Refining a nanobody against an insect fibroblast growth factor

The surface that this nanobody covered was made mostly of loops. One stretch exposed a leucine and a tryptophan among lysines and threonines, and a neighboring loop offered a proline and an aspartate. It belonged to a fibroblast growth factor from the beetle group Cucujiformia, possibly one domain of the full protein. All structures and outcomes here came from computation, so the verdicts reflect predicted interface scores and no measured affinity.

Target sequence: MNNPFGNKYKLYSETGYNLTIRNDGTILGTKDDFDPDVNLQILQGDEVGHVRIQGVSTNLFVCFNKNGKLYGEADKNKFGTIFEESFAGSYTSYRSVAYPDWYLGIKKSGLTKRGPKTLWGTRSTKFLPRRWQLE

Starting nanobody: QVKLQQSGGGLVQPGGSLRLSCAASESISGINEMGWYRQAPGNQRELVATINSYGTTFYADSVKGRFTISRDNAKNTVYLQMNNLEPGDTAVYYCNLKRLDDDDDVERYWGQGTQVTVSS

The predicted pose of the binder on its target:
Amino acid sequence: MNNPFGNKYKLYSETGYNLTIRNDGTILGTKDDFDPDVNLQILQGDEVGHVRIQGVSTNLFVCFNKNGKLYGEADKNKFGTIFEESFAGSYTSYRSVAYPDWYLGIKKSGLTKRGPKTLWGTRSTKFLPRRWQLE
Amino acid sequence: QVKLQQSGGGLVQPGGSLRLSCAASESISGINEMGWYRQAPGNQRELVATINSYGTTFYADSVKGRFTISRDNAKNTVYLQMNNLEPGDTAVYYCNLKRLDDDDDVERYWGQGTQVTVSS
């Protein structure tokens, strides 16, 4: 995809939060649409359908570690930074390539879901990508 | 508690076929994912295939094109059709169910395991 305006999104979970990546590497949801940490870019991976998800304000990548925790990773080459897009109606889910039965998820509390506790098709793993623009 | 009753398995020659079955003691018509994992001696349990309640499937690279997962919700059963079996497929195969509890948390249930041995 060579559209420079097509890779900048907020990821809004069906549980009611925008995904954020904080400077300290914490990932969580916020209801504040104007929080700068909700502004993401979704970068094409090496294979079709594979992406990395980067916080624009922090330059950190969404990453799963081996224990199923989501965190912000500075090294884009960590295998846990690669996700496969999967479509569920108008929503998108992000499956870990490194841990293929784990999905990106935000609980109803706004905290991230541990990978082993995720299930495709549930509200916590469904995201609506919304375009954003710099102000 | 959901019980998962596994059947099938056994000893086959390379190139052979087996069909594994896994029946759940409760309805699997809600949002859920069923799947098969396997574990050879000395190795960690690995994901083989999954199928969710909408029919979407995933296969590990090592089994793509040879294995087919399917489900019959009326029988609360998931199947794994294993074709062109290789010695590297020798393992104990475990059925798995993931479903939501009352708080939208995911619970996982495991079957007891079924031995598959591929040997000349």

Residues were numbered sequentially along each chain, without an antibody numbering scheme. Each candidate was made from, and compared with, the best design so far, called the baseline.

The first candidate combined Y54S in CDR2 with L100I in CDR3. Y54 had rested on target W120, and L100 on target L119 and T122. The pair was predicted to weaken binding and was dropped. No reliable pose emerged, and either the lost ring or the altered branching could have been responsible.

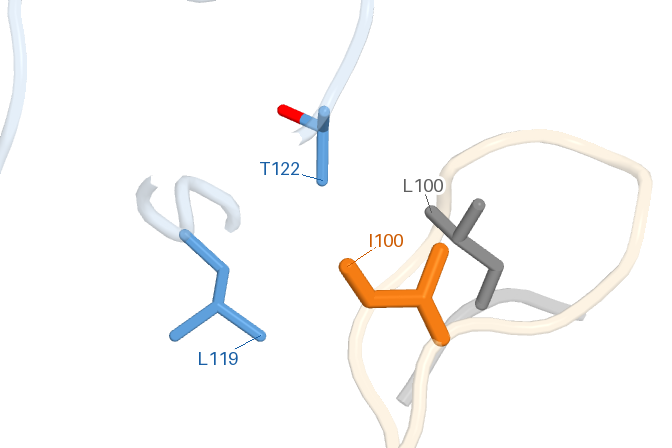
L100I beside target L119 and T122, with the old side chain gray, the new one orange and target residues blue. Throughout, dashed lines are the polar contacts of just the one model drawn; a bond that most other predictions lack is treated as absent in the text.

T56R changed a CDR2 threonine that only grazed target W120. This candidate was predicted to bind more tightly and became the baseline. R56 lay against W120, while binder N52 lost that contact and binder I31 gained one with target T122. Arginine's long chain and flat, charged tip probably suited the tryptophan ring.

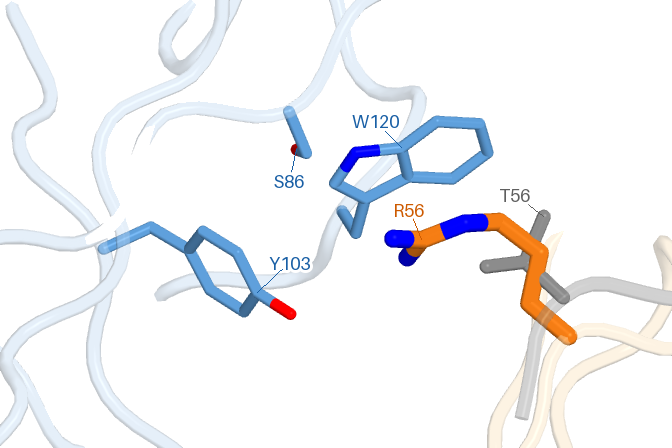
T56R with target S86, Y103 and W120.

V106I enlarged a CDR3 valine that sat against target K117 and L119. It was inferior by the score and was set aside. The model could not place it with confidence, perhaps because there was little room for another carbon.

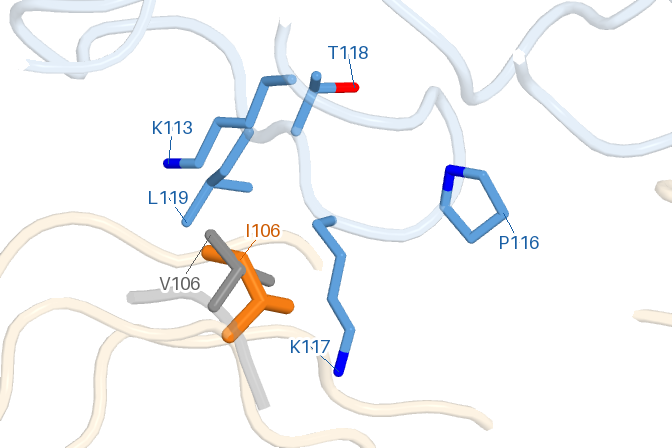
V106I with target K113 and P116 through L119.

Y54F removed the hydroxyl from the binder ring resting on target W120. The change was predicted to boost binding and was kept. F54 retained W120 and also touched target G121, suggesting that a purely nonpolar ring settled more closely on this loop.

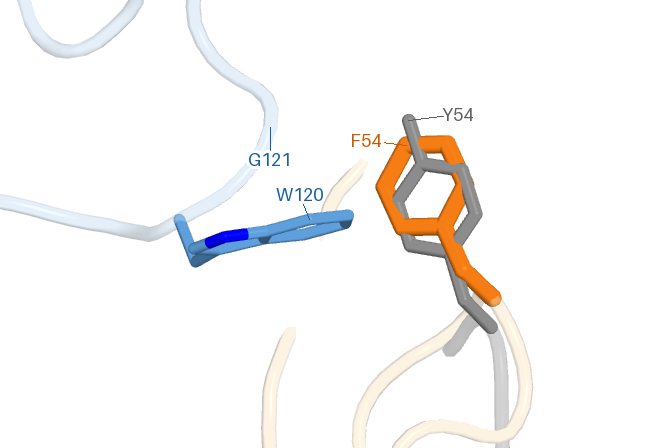
Y54F with target W120 and G121.

R56E and K98H came together. R56 had lain on target W120, while K98 in CDR3 had hydrogen bonded to the backbone of target D101 and T118 and touched L119. The pair was predicted to destabilize the complex greatly and was discarded. There was no dependable pose. Both changes shortened a side chain and gave up a positive charge, and their effects could not be separated.

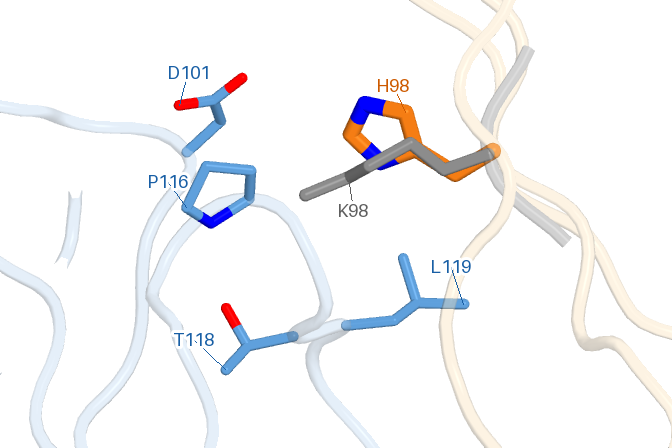
K98H with target D101, P116, T118 and L119.

D104E lengthened a CDR3 aspartate that formed a salt bridge with target K108. The candidate was level by the score, so the baseline stood. E104 made the same bridge, which apparently tolerated either length.

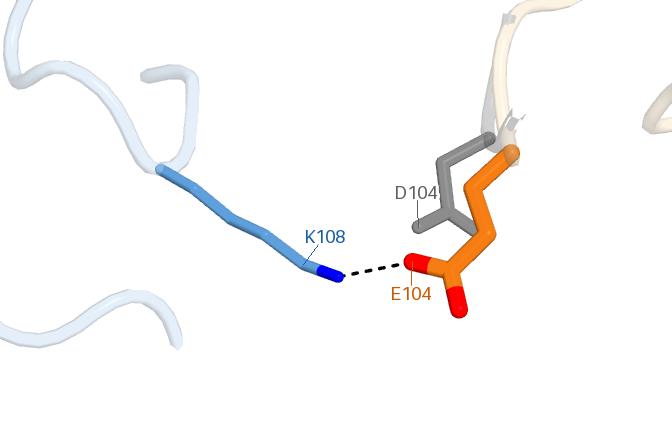
D104E with target K108.

F58A in CDR2 was paired with R108Y in CDR3. F58 had covered target R95 and P100, and R108 had formed a salt bridge with target D101. This candidate was predicted to bind far more weakly and was rejected. Its placement was uncertain. Losing the ring, the charge pair or both could have accounted for the drop.

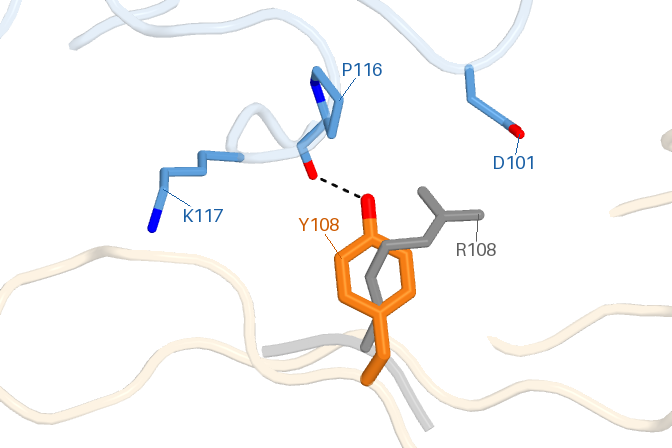
R108Y with target D101, P116 and K117.

V106D replaced the binder valine that touched target K117 and L119 and hydrogen bonded to K117 through its own backbone. It was predicted to diminish binding sharply and was not kept. No trustworthy pose resulted. Despite the nearby lysine, a carboxylate was probably a poor substitute for a compact, nonpolar group beside L119.

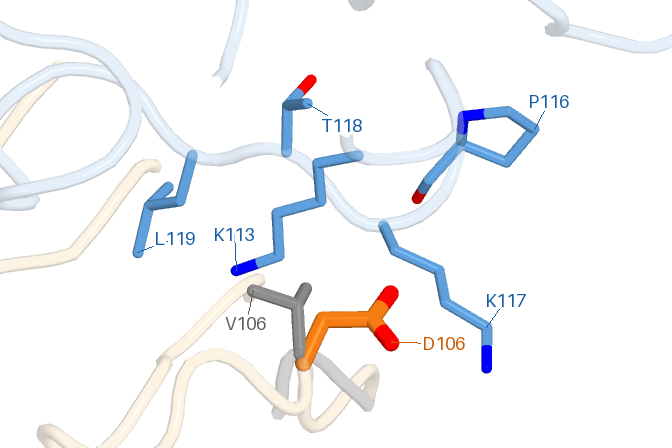
V106D with target K113 and P116 through L119.

I31V trimmed a CDR1 isoleucine that leaned on target L119 and T122. It was predicted to weaken binding, and isoleucine stayed. V31 only brushed those residues, so the missing carbon likely provided the reach needed for close contact.

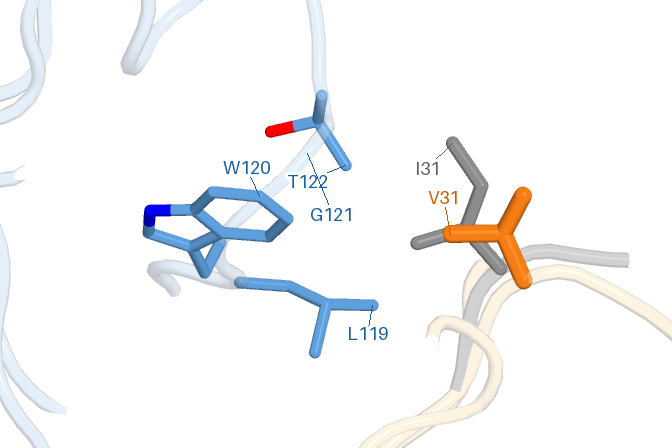
I31V with target L119 through T122.

R56T restored the original threonine in place of the binder arginine lying on target W120. It was far inferior by the score, and arginine was retained. The model found no convincing pose. Together with the earlier T56R, this suggested that threonine was too short to cover the ring.

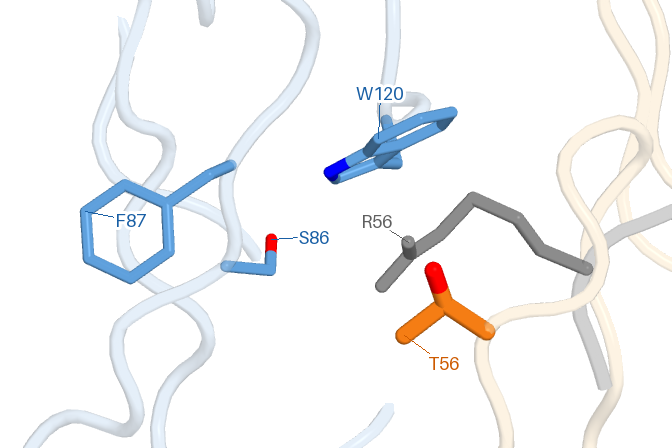
R56T with target S86, F87 and W120.

K98R and L100Y enlarged two CDR3 residues. K98 had bonded to the backbone of target D101 and T118 and touched L119, while L100 had met target T122. The pair was predicted to weaken binding severely and was abandoned. R98 gained a salt bridge and packing with D101 but lost the T118 bond, and Y100 still met T122. Binder Y37 no longer packed against D101, nor F54 against target G121. The extra bulk may have shifted the fit, though neither change could be singled out.

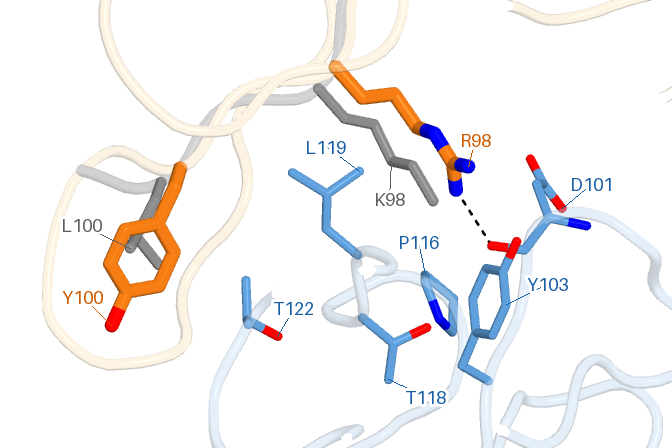
K98R and L100Y with target D101, Y103, P116, T118, L119 and T122.

V106Q put a longer, uncharged polar side chain where the binder valine met target K117 and L119. It was predicted to destabilize the complex greatly and was dropped. Its pose was unreliable. With isoleucine and aspartate also losing, the site appeared to favor both valine's small size and its nonpolar surface.

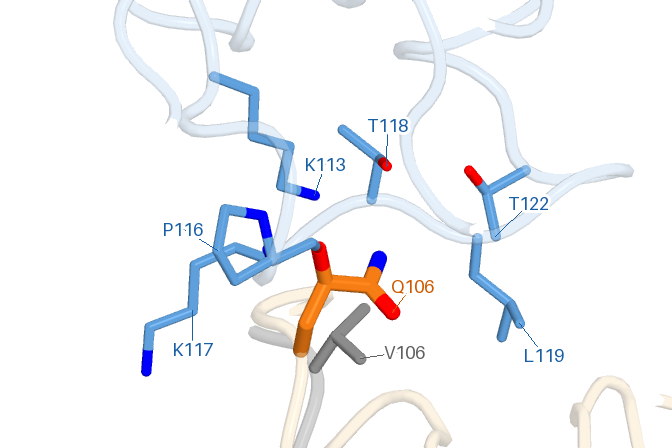
V106Q with target K113, P116 through L119, and T122.

R99L replaced a CDR3 arginine that hardly reached target L119. This candidate was predicted to strengthen binding and became the baseline. L99 itself made no lasting target contact. Binder K98 traded its two backbone hydrogen bonds for a salt bridge with target D101, and binder E33 came to touch L119, though close to the like charge of D101. Any benefit was probably indirect, perhaps through the shape of CDR3.

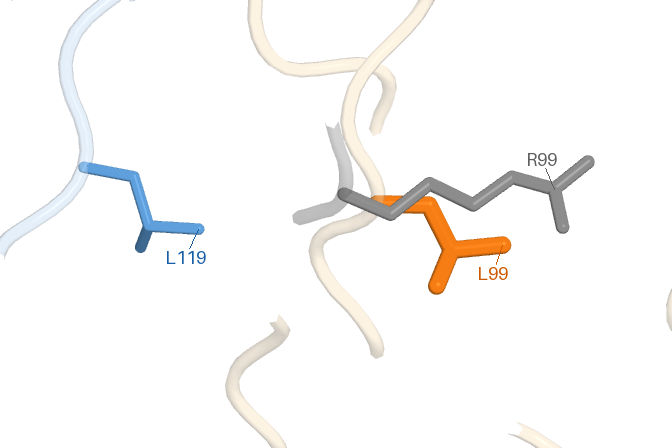
R99L with target L119.

E107K reversed the charge of a CDR3 residue with no persistent target contact. It was predicted to leave binding about the same and was not adopted. K107 also stayed clear of the target. Binder K98 returned to its backbone bonds, E33 withdrew, and binder D103 touched target K108. The two arrangements of K98 thus seemed comparable, so that switch alone was unlikely to explain the gain from R99L.

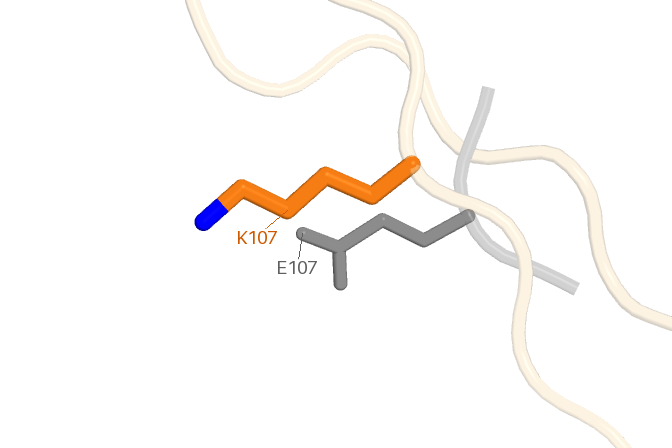
E107K, with no target residue near enough to be drawn.

T57I in CDR2 was combined with D104E. T57 had no regular target contact, and in this baseline the backbone of D104 hydrogen bonded to target K113. The candidate was superior by the score, and both changes were carried forward. I57 remained off the target, while E104 kept the K113 bond and added one to the backbone of target R123. Longer reach may have helped, but D104E alone had been neutral in an earlier baseline, so neither change could take the credit.

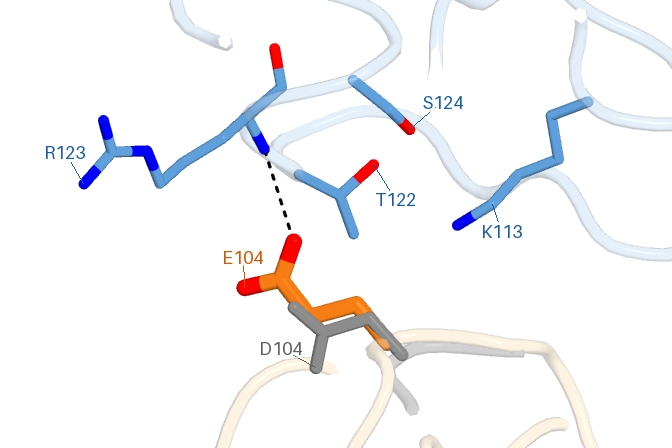
D104E with target K113, T122, R123 and S124.

L100F introduced a ring where the binder leucine lay against target L119 and T122. It was predicted to bind much more weakly and was rejected. No credible pose was obtained. Since the candidates carrying isoleucine or tyrosine here had also lost, albeit with other changes, leucine's shape probably suited this spot best.

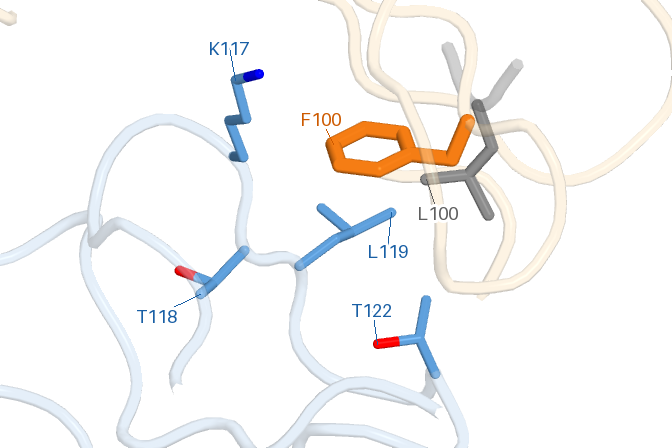
L100F with target K117, T118, L119 and T122.

The best design carried Y54F, T56R, T57I, R99L and D104E. It was far superior to the start by the score, and its interface was modelled with confidence.

Final nanobody: QVKLQQSGGGLVQPGGSLRLSCAASESISGINEMGWYRQAPGNQRELVATINSFGRIFYADSVKGRFTISRDNAKNTVYLQMNNLEPGDTAVYYCNLKLLDDDEDVERYWGQGTQVTVSS

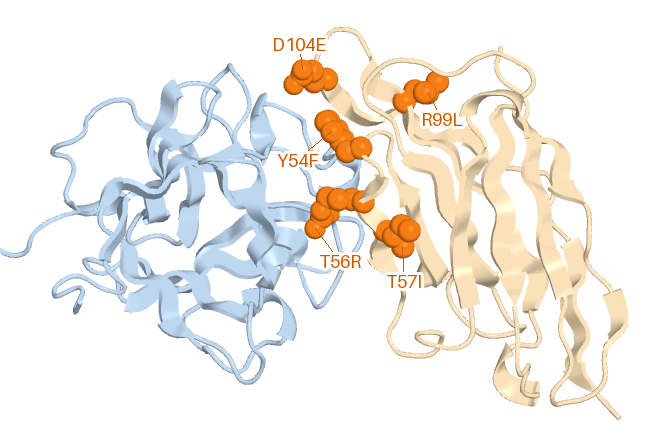
The whole final complex, with the target pale blue, the binder pale orange and side chains that differ from the start as orange spheres.

For this target, the predictions favored closely fitted aliphatic side chains around its L119: isoleucine at binder position 31, leucine at 100 and valine at 106. Target W120 was best covered by a nonpolar ring at 54 and a long arginine at 56. Binder F58 and framework L47 lay over target P100, while K98, R108 and framework Y37 offered positive charges and a hydrogen bond to target D101, although none of these was tested alone. At the edge, acidic binder residues 104 and 105 met target K113, and leucine was preferred over arginine at 99 despite making no steady contact.

The predictions argued against shortening binder residues 31 or 56, placing a ring at 100, or putting anything larger or polar at 106. They also discouraged giving up the positive charges facing target D101, though that evidence came only from paired changes.